# Substitutions in a nanobody against a high-potential iron-sulfur protein

The target is a high-potential iron-sulfur protein, a small electron carrier, from Betaproteobacteria. The site on it is mostly loops, with a short helical patch and one strand residue.

Target sequence: MNNSRRTFLITSIGVASTIALSSRQAFADAPKVAESDPTAQALGYKEDATKVDKAKYPKYAAGQDCGNCSFYQGKPTDAYAPCPMFAGKQVASKGWCSAYNKKG

Starting nanobody (VHH, 122 residues): EVQLVESGGGVVQPGGSLRLSCAASGFTSNSYWDYWYRQAAGIERELIASIEDDGTTIYVDSVKGRFTISRDNSENTMYLQMNSLRAEDTGLYYCARTRLPSSPGGRGIMYWGQGTLVTVSS

Modelled complex:
Amino acid sequence: MNNSRRTFLITSIGVASTIALSSRQAFADAPKVAESDPTAQALGYKEDATKVDKAKYPKYAAGQDCGNCSFYQGKPTDAYAPCPMFAGKQVASKGWCSAYNKKG
Amino acid sequence: EVQLVESGGGVVQPGGSLRLSCAASGFTSNSYWDYWYRQAAGIERELIASIEDDGTTIYVDSVKGRFTISRDNSENTMYLQMNSLRAEDTGLYYCARTRLPSSPGGRGIMYWGQGTLVTVSS
């Protein structure tokens, strides 16, 4: 079938409130990871990377956090963003877990 | 095209055993971090075990001593040996594998299988 002919033009008539509703929907983010979650405990996740147990996680080095992790699904300036390690739940940008992988 | 395919799920009685397999294809590196997750009805997918490229394993407390993750790099296959199964182990089991970014500033990618069902019922 000719997909190039299926262009849809959707016109919203005069509604700033529609724009506000779209913004409100984006505000309903996935839940945040709790440090008590079984996955968080298994991976050593902390919302504050400076609280990581270095004896248990010798891979940890100062400066590592979710904000510079390859799996962080947000902008560096976001305080929280989804992480696939937690099935799309949000991790703190300043957090860390043992699945940390430097962004490069 | 990279792919992960789980197998070995089924119906088993409490106290029984199952061995899940995850066949990997299309990956071009030998250094992987591999994982098993499970998803029970009505709850989020949760990590249950992982194996790092150096062989280090991690388990959630609820499966320690009962489940063993392992990997055979020559067959591109990872395994989950599940012993002493309980009703609460019922769920859809997914394998997952991470791939590091190939360029500076790139994102790491987590690949998922489609899942294999484990039902523990008497």
């Amino acid at each position: 079938m000719n997909n190039s002919r299926r262009t849809f033009l959707i016109t919203s008539i005069g509604v700033a409130s529609t724009i506000a509703l779209s913004s409100r929907q984006a505000f309903a983010d996935a839940p945040k990871v709790a440090e008590s979650d079984p996955t968080a405990q298994a991976l050593g996740y902390k919302e504050d990377a400076t609280k990581v147990d270095k004896a248990k996680y010798p891979k940890y080095a100062a400066g590592q956090d979710c904000g510079n992790c390859s799996f962080y699904q947000g902008k560096p300036t976001d305080a929280y963003a989804p992480c696939p390690m937690f099935a799309g739940k949000q991790v703190a940008s300043k957090g860390w877990c043992s699945a940390y992988n430097k962004k490069g | 095209e990279v792919q992960l395919v789980e197998s070995g799920g089924g119906v088993v009685q409490p106290g029984g055993s199952l061995r899940l397999s995850c066949a990997a294809s299309g990956f071009t590196s030998n250094s992987y971090w591999d994982y098993w997750y499970r998803q029970a009805a009505g709850i989020e997918r949760e990590l249950i075990a992982s194996i790092e490229d150096d062989g280090t394993t991690i388990y959630v407390d609820s499966v320690k001593g009962r489940f063993t993750i392992s990997r055979d790099n020559s067959e591109n296959t990872m395994y989950l040996q599940m012993n002493s199964l309980r009703a609460e182990d019922t769920g859809l089991y997914y394998c997952a594998r991470t791939r590091l970014p190939s360029s500076p500033g790139g994102r790491g990618i987590m690949y998922w299988g489609q899942g294999t069902l484990v039902t523990v019922s008497s």

Numbering is sequential along each chain, with no antibody scheme applied. Every structure and binding outcome here is predicted, and nothing has been measured.

In the starting model, the binder's CDR3 lies along the target loop from S70 to G74 and also reaches P84, M85, N101 and K103. Binder Y35 and Y37 meet target M85, and binder E44 forms a salt bridge with target K89. Binder L47, I58 and V60 cover the target's helical patch of P38, T39, A42 and L43.

## G105P and R107E

In CDR3, G105 shares a backbone hydrogen bond with target K103. Binder R107 sits near that lysine and hydrogen-bonds to the backbone of target Y72 and G74. The G105P/R107E variant is predicted to perform worse than the starting design.

It has no reliable pose, so its contacts are unknown. Glutamate looks attractive beside a lysine, but any benefit may be outweighed by proline restricting the loop.

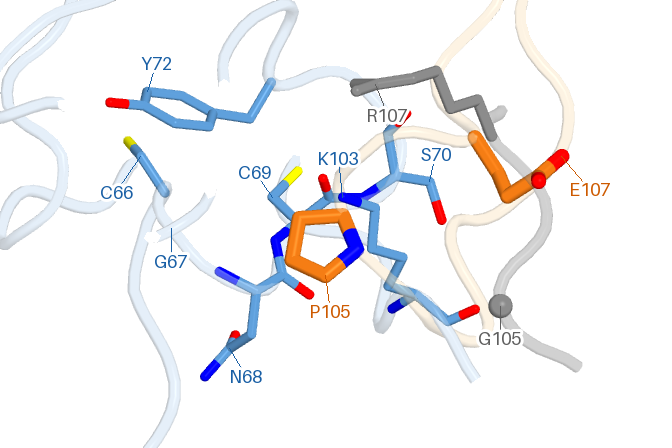
R107E and G105P overlaid on the earlier pose near target S70, Y72 and K103, with old side chains gray, new ones orange and target residues blue. These views use one predicted model apiece and draw its polar contacts as dashes; the text counts only contacts that most of the models share.

## G105W and G108M

These CDR3 glycines bond through their backbones, G105 to target K103 and G108 to target S70. Replacing them with tryptophan and methionine gives a predicted loss of affinity.

The binder cannot be placed with confidence. A loop lying this close to the target may lack room for large side chains.

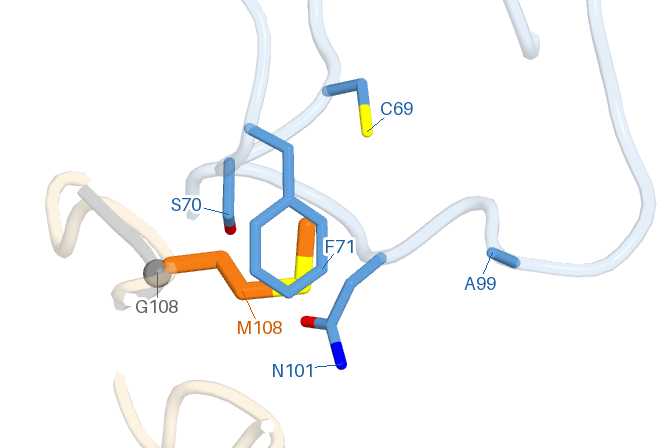
G108M overlaid on the earlier pose, beside target S70, F71 and N101.

## W33Y and G108N

W33 in CDR1 rests against target A99, while binder G108 holds the backbone of target S70. The W33Y/G108N variant is expected to bind less avidly than the starting design.

The nanobody docks differently, with Y33 against target Q73 and N108 against target A30. Asparagine may fit poorly in the original position, though either substitution could cause the move.

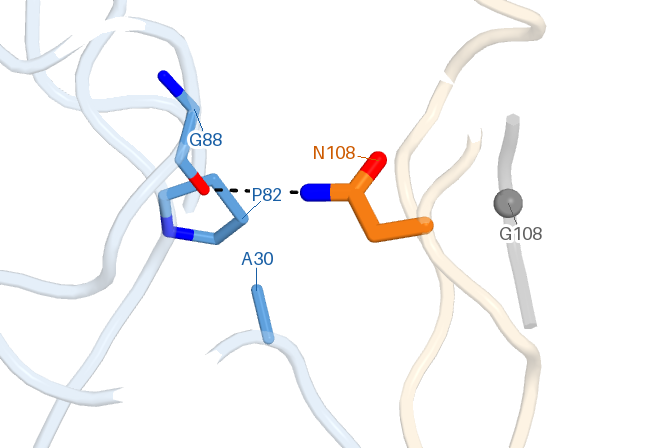
G108N near target A30, P82 and G88, with the old binder overlaid on the new pose.

## T98A and G108A

T98 in CDR3 leans on target F71, and binder G108 bonds to the neighboring target S70. Swap in alanine at both and the nanobody ends up a stronger predicted binder.

A98 still contacts F71. A108 keeps the backbone bond and adds packing against S70 and F71, so its methyl group plausibly fills a small gap. Both substitutions are carried forward.

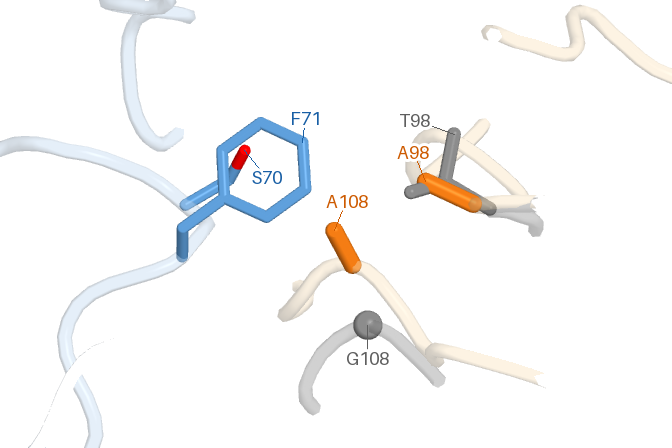
G108A and T98A beside target S70 and F71, with the old binder overlaid on the new pose.

## W33N and I58V

Binder W33 now lies against target F71, A99 and N101, and I58 in CDR2 against target A42 and L43. Introduced together, W33N and I58V are a predicted improvement on the best design so far.

V58 keeps the same helix contacts, N33 only grazes F71, and binder Y37 loses its hydrogen bond to the target M85 backbone. The contacts do not explain the gain, although smaller side chains may let the surfaces settle together. Both substitutions stay.

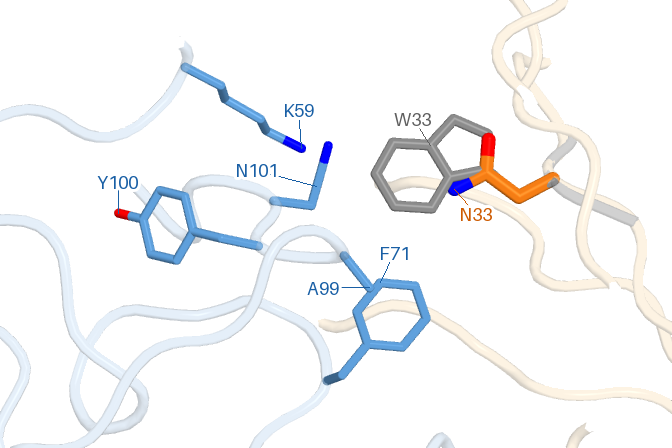
W33N with target F71, A99 and N101.

## G106V and I109T

In CDR3, G106 brushes target S70 and K103, and I109 makes no lasting contact. With G106V and I109T, modelled target engagement improves relative to the best design so far.

V106 only skims target S70, K103 and G104, and T109 still has no steady partner. Target F71 now packs against binder M110 in place of binder L100, suggesting an indirect effect on loop shape. Both substitutions are kept.

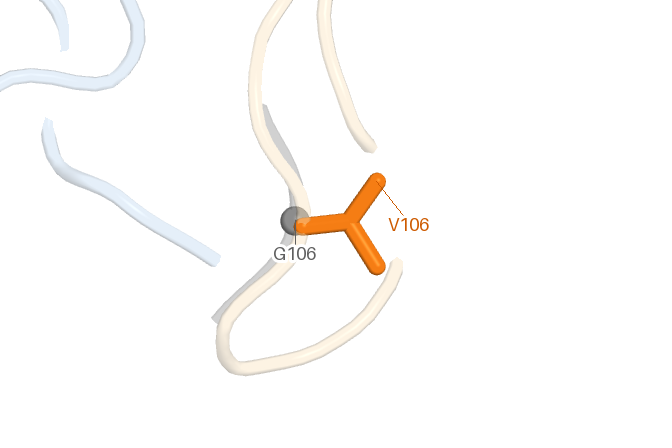
G106V, with no target residue near enough to be drawn.

## G105I and R107H

Binder G105 now lightly touches target K103 and G104. Binder R107 bonds to the backbone of target Y72 and G74 and lies along Q73. The G105I/R107H variant is predicted to perform far worse than the best design so far.

I105 has no steady contact, H107 keeps only the Y72 bond, and target F71 trades binder M110 for L100 again. The loop may need glycine's flexibility at 105, though histidine's shorter reach could contribute.

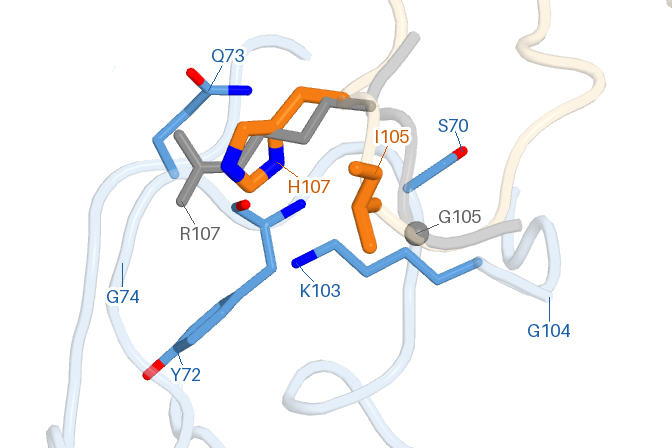
R107H and G105I with target Y72, Q73, G74, K103 and G104.

## A108G and M110F

Binder A108 sits against target S70 and F71, while binder M110 spans target F71, P84 and M85. Pairing A108G with M110F gives a large predicted loss of affinity.

G108 retains the backbone bond to S70 but loses the packing, consistent with a useful methyl group. F110 touches the same residues as methionine, though a rigid ring may fit them less comfortably.

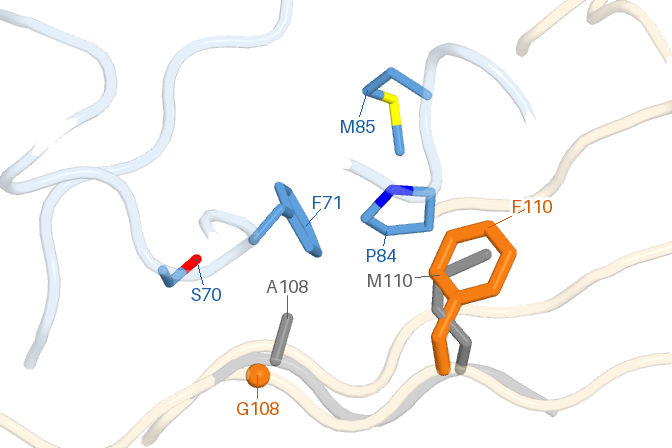
M110F and A108G with target S70, F71, P84 and M85.

## P104N and M110A

P104 in CDR3 just reaches target G104, and binder M110 covers the target's hydrophobic F71, P84 and M85. The P104N/M110A variant is expected to bind far less avidly than the best design so far.

No dependable pose emerges. Alanine is probably too short to cover that patch, and removing proline may also loosen the loop.

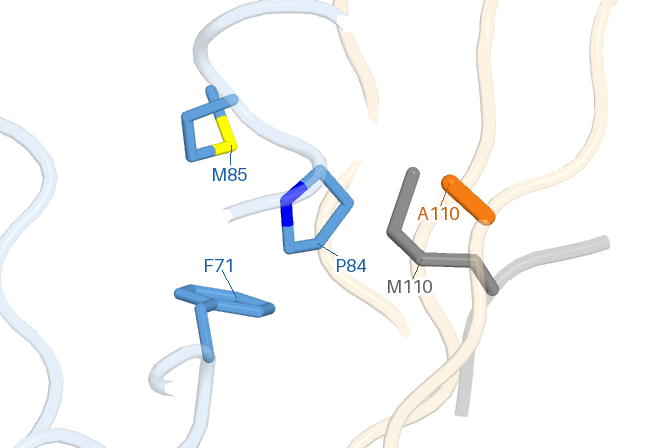
M110A with target F71, P84 and M85.

## Y35M and R107S

Y35 in CDR1 rests on target M85, and binder R107 holds the target's Y72 to G74 stretch, close to the like-charged K103. Swap in Y35M and R107S, and predicted binding ends up about level with the best design so far.

M35 still contacts M85, S107 hydrogen-bonds to target K103, and binder Y37 regains its bond to M85. These contacts and relief of charge repulsion may offset the lost arginine bonds and binder M110's lost contact with target F71. Neither substitution is carried forward.

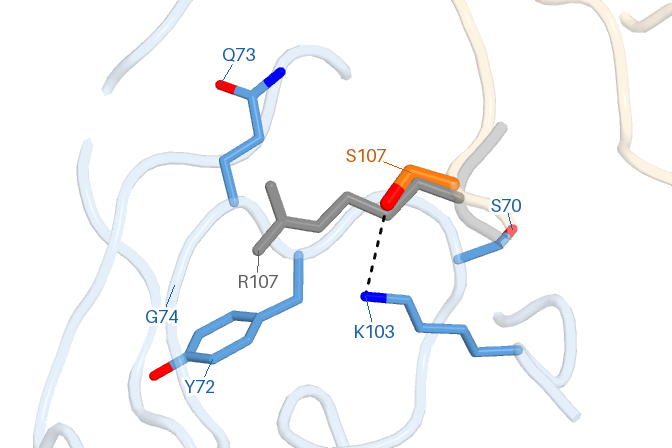
R107S with target Y72, Q73, G74 and K103.

## L100Y and P101Y

In CDR3, L100 makes glancing contact with target F71 and N101, and P101 presses on target S70. Introduced together, the tyrosines are a major predicted setback for binding.

The binder adopts another pose, with Y100 on target Q73 and P82 and Y101 lacking a steady partner. Adjacent aromatic rings may be too bulky for the original arrangement.

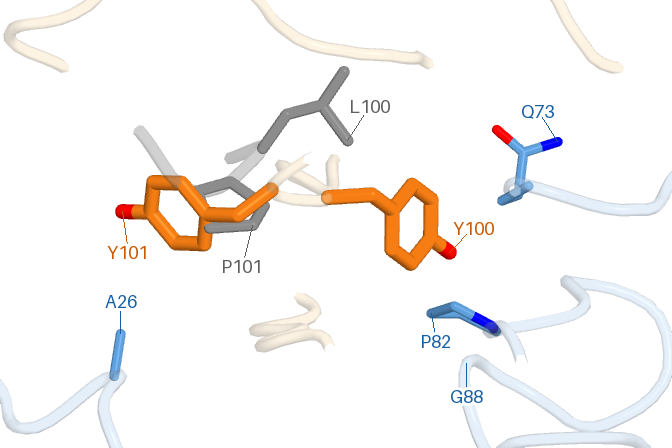
P101Y and L100Y near target Q73 and P82, with the old binder overlaid on the new pose.

## V58I and A98I

Binder V58 contacts target A42 and L43, and binder A98 contacts target F71. With isoleucine at both, modelled engagement is sharply reduced relative to the best design so far.

I58 keeps only A42, while I98 still meets F71. Hydrogen bonds disappear elsewhere, from binder Y37 to target P84 and from binder R107 to target Y72 and G74. The added bulk may prop the surfaces apart.

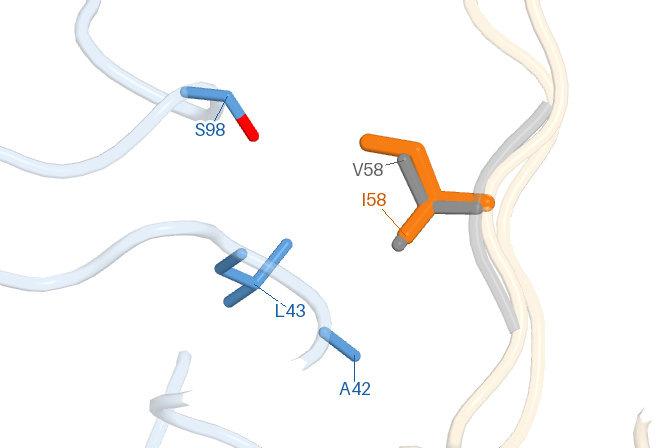
V58I near target A42, L43 and S98, with the old binder overlaid on the new pose.

## S103K and M110Y

S103 in CDR3 grazes target G104, while binder M110 lies across target F71, P84 and M85. The S103K/M110Y variant is predicted to perform far worse than the best design so far.

In a different pose, Y110 hydrogen-bonds to target Q73 and contacts Q73 and G88, while the new lysine finds no regular partner. Tyrosine's size and hydroxyl may suit the hydrophobic patch poorly.

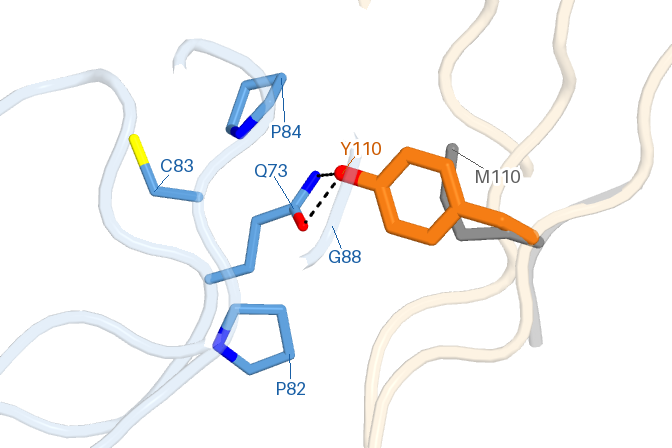
M110Y near target Q73, P84 and G88, with the old binder overlaid on the new pose.

## N33D and A108D

Binder N33 skims target F71, and binder A108 nestles against target S70 and F71. Aspartate at both brings a steep drop in predicted affinity.

There is no trustworthy pose to inspect. Burying a carboxylate beside F71 would be costly, which makes A108D a plausible cause, but N33D is not tested separately.

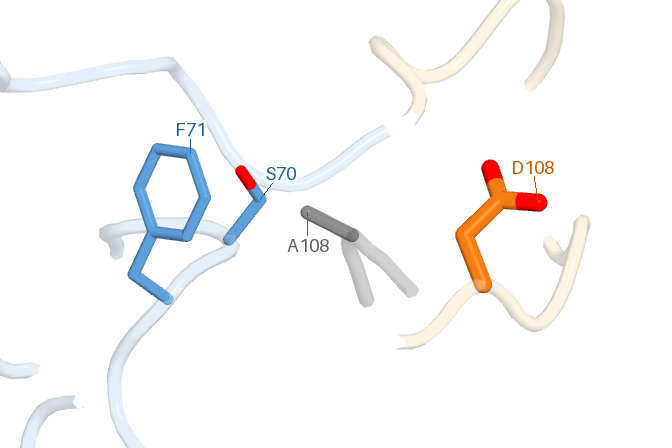
A108D overlaid on the earlier pose, beside target S70 and F71.

## Y59F and L100H

Y59 in CDR2 has only slight contact with target A42, as does binder L100 with target F71 and N101. The Y59F/L100H variant is expected to bind much less avidly than the best design so far.

F59 remains marginal. H100 packs against F71 and N101 and hydrogen-bonds to N101, while binder P101 comes off target S70. The new contacts may come at the expense of loop positioning, but they do not clearly explain so large a loss.

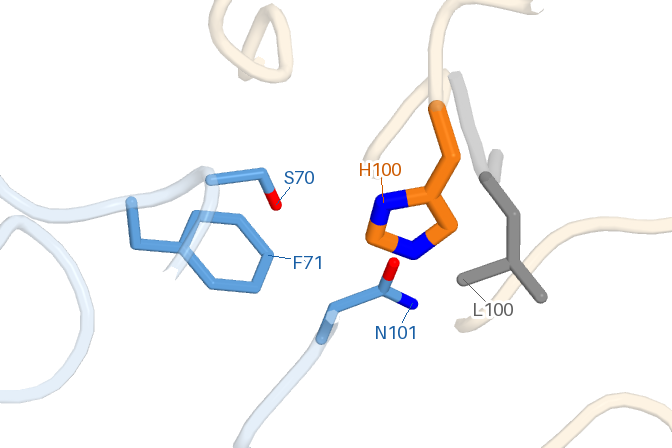
L100H with target S70, F71 and N101.

## P101L and V106E

Binder P101 rests on target S70, and binder V106 brushes target S70, K103 and G104. Swap in P101L and V106E and the nanobody ends up a weaker predicted binder.

L101 loses steady contact, and E106 stays peripheral, forming no salt bridge with K103. The loss of proline's packing and rigidity is a reasonable explanation.

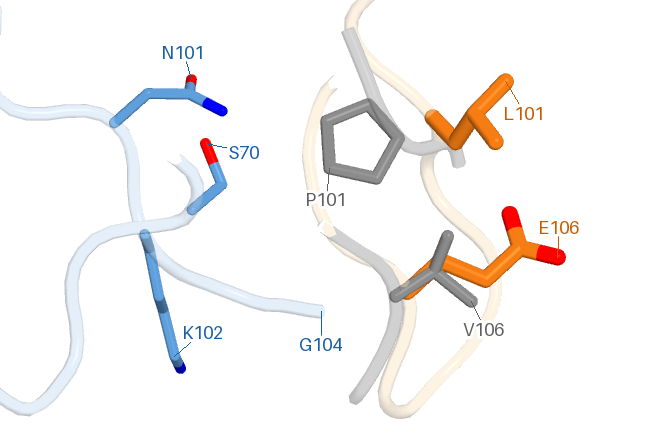
P101L and V106E with target S70, N101, K102 and G104.

## R107W and A108N

Binder R107 bonds to the target backbone at Y72 and G74, and binder A108 does so at S70 while touching F71. Together, R107W and A108N are a severe predicted setback for binding.

The pose shifts. W107 lies on target Q73 and G74, N108 has no stable contact, binder P101 leaves S70, and binder M110 leaves target F71 and M85. Both variants with N108 move the binder, suggesting that asparagine does not fit here.

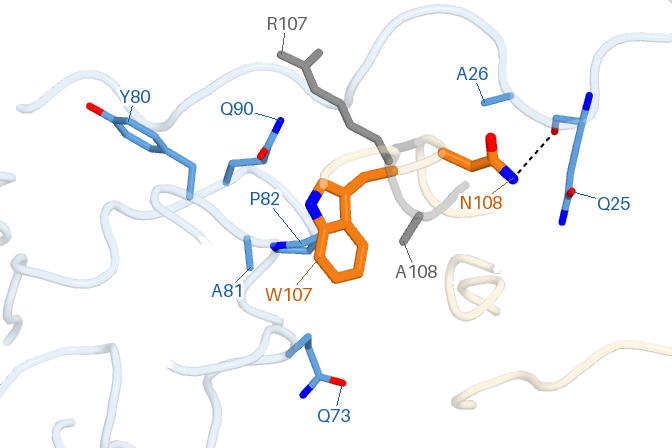
R107W and A108N near target Q73, Y80 and P82, with the old binder overlaid on the new pose.

## L100N and G105P

Binder L100 lightly touches target F71 and N101, and binder G105 grazes target K103 and G104. With L100N and G105P, computed engagement falls far below that of the best design so far.

As with the earlier G105P variant, no convincing pose is found. Proline may force an unsuitable backbone shape, and losing the leucine could add to the damage.

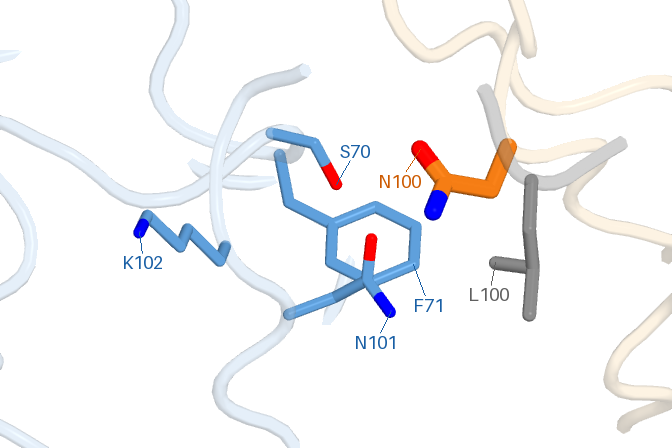
L100N overlaid on the earlier pose, near target S70, F71 and N101.

## The design with W33N, I58V, T98A, G106V, G108A and I109T

The best design overall carries these six substitutions. It is predicted to bind far better than the starting nanobody, and its interface is modelled with confidence.

Final sequence: EVQLVESGGGVVQPGGSLRLSCAASGFTSNSYNDYWYRQAAGIERELIASIEDDGTTVYVDSVKGRFTISRDNSENTMYLQMNSLRAEDTGLYYCARARLPSSPGVRATMYWGQGTLVTVSS

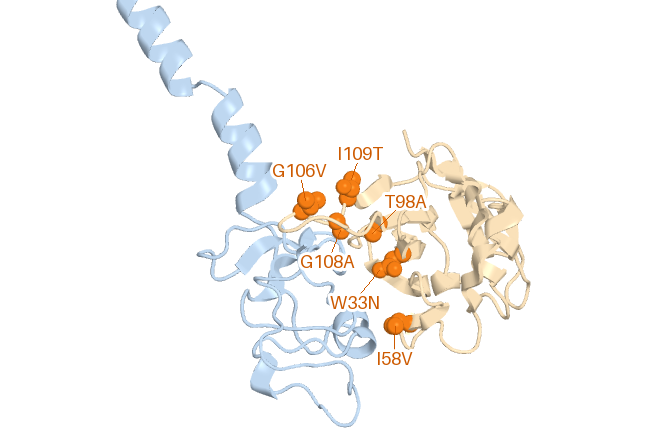
The whole final complex, with the target pale blue, the binder pale orange and side chains that differ from the start as orange spheres.

## What this target wants from a binder

Every variant changes two residues, so preferences at single positions are inferences. The predictions favor a CDR3 that fits closely around target S70 and F71, with small side chains at binder 98 and 108. Alanine at 108 combines packing with a backbone hydrogen bond. They also favor proline at binder 101 against S70, and a flexible, hydrophobic methionine at binder 110 across target F71, P84 and M85. Binder 107 suits a hydrogen-bonding side chain, either arginine reaching the target backbone or, alongside Y35M, serine reaching target K103.

Outside CDR3, the favored design has a small asparagine at binder 33 and valine at 58, the latter against target A42 and L43. Binder Y35 covers target M85, and the framework contributes too: Y37 bonds to target P84, E44 pairs with target K89, and L47 and V60 meet target T39.

The predictions argue against bulk at binder 98, anything larger than alanine at 108, and rings or truncation at 110. They also favor keeping binder L100 and G105, since every variant replacing either fares worse, even though both touch the target only lightly in the final design.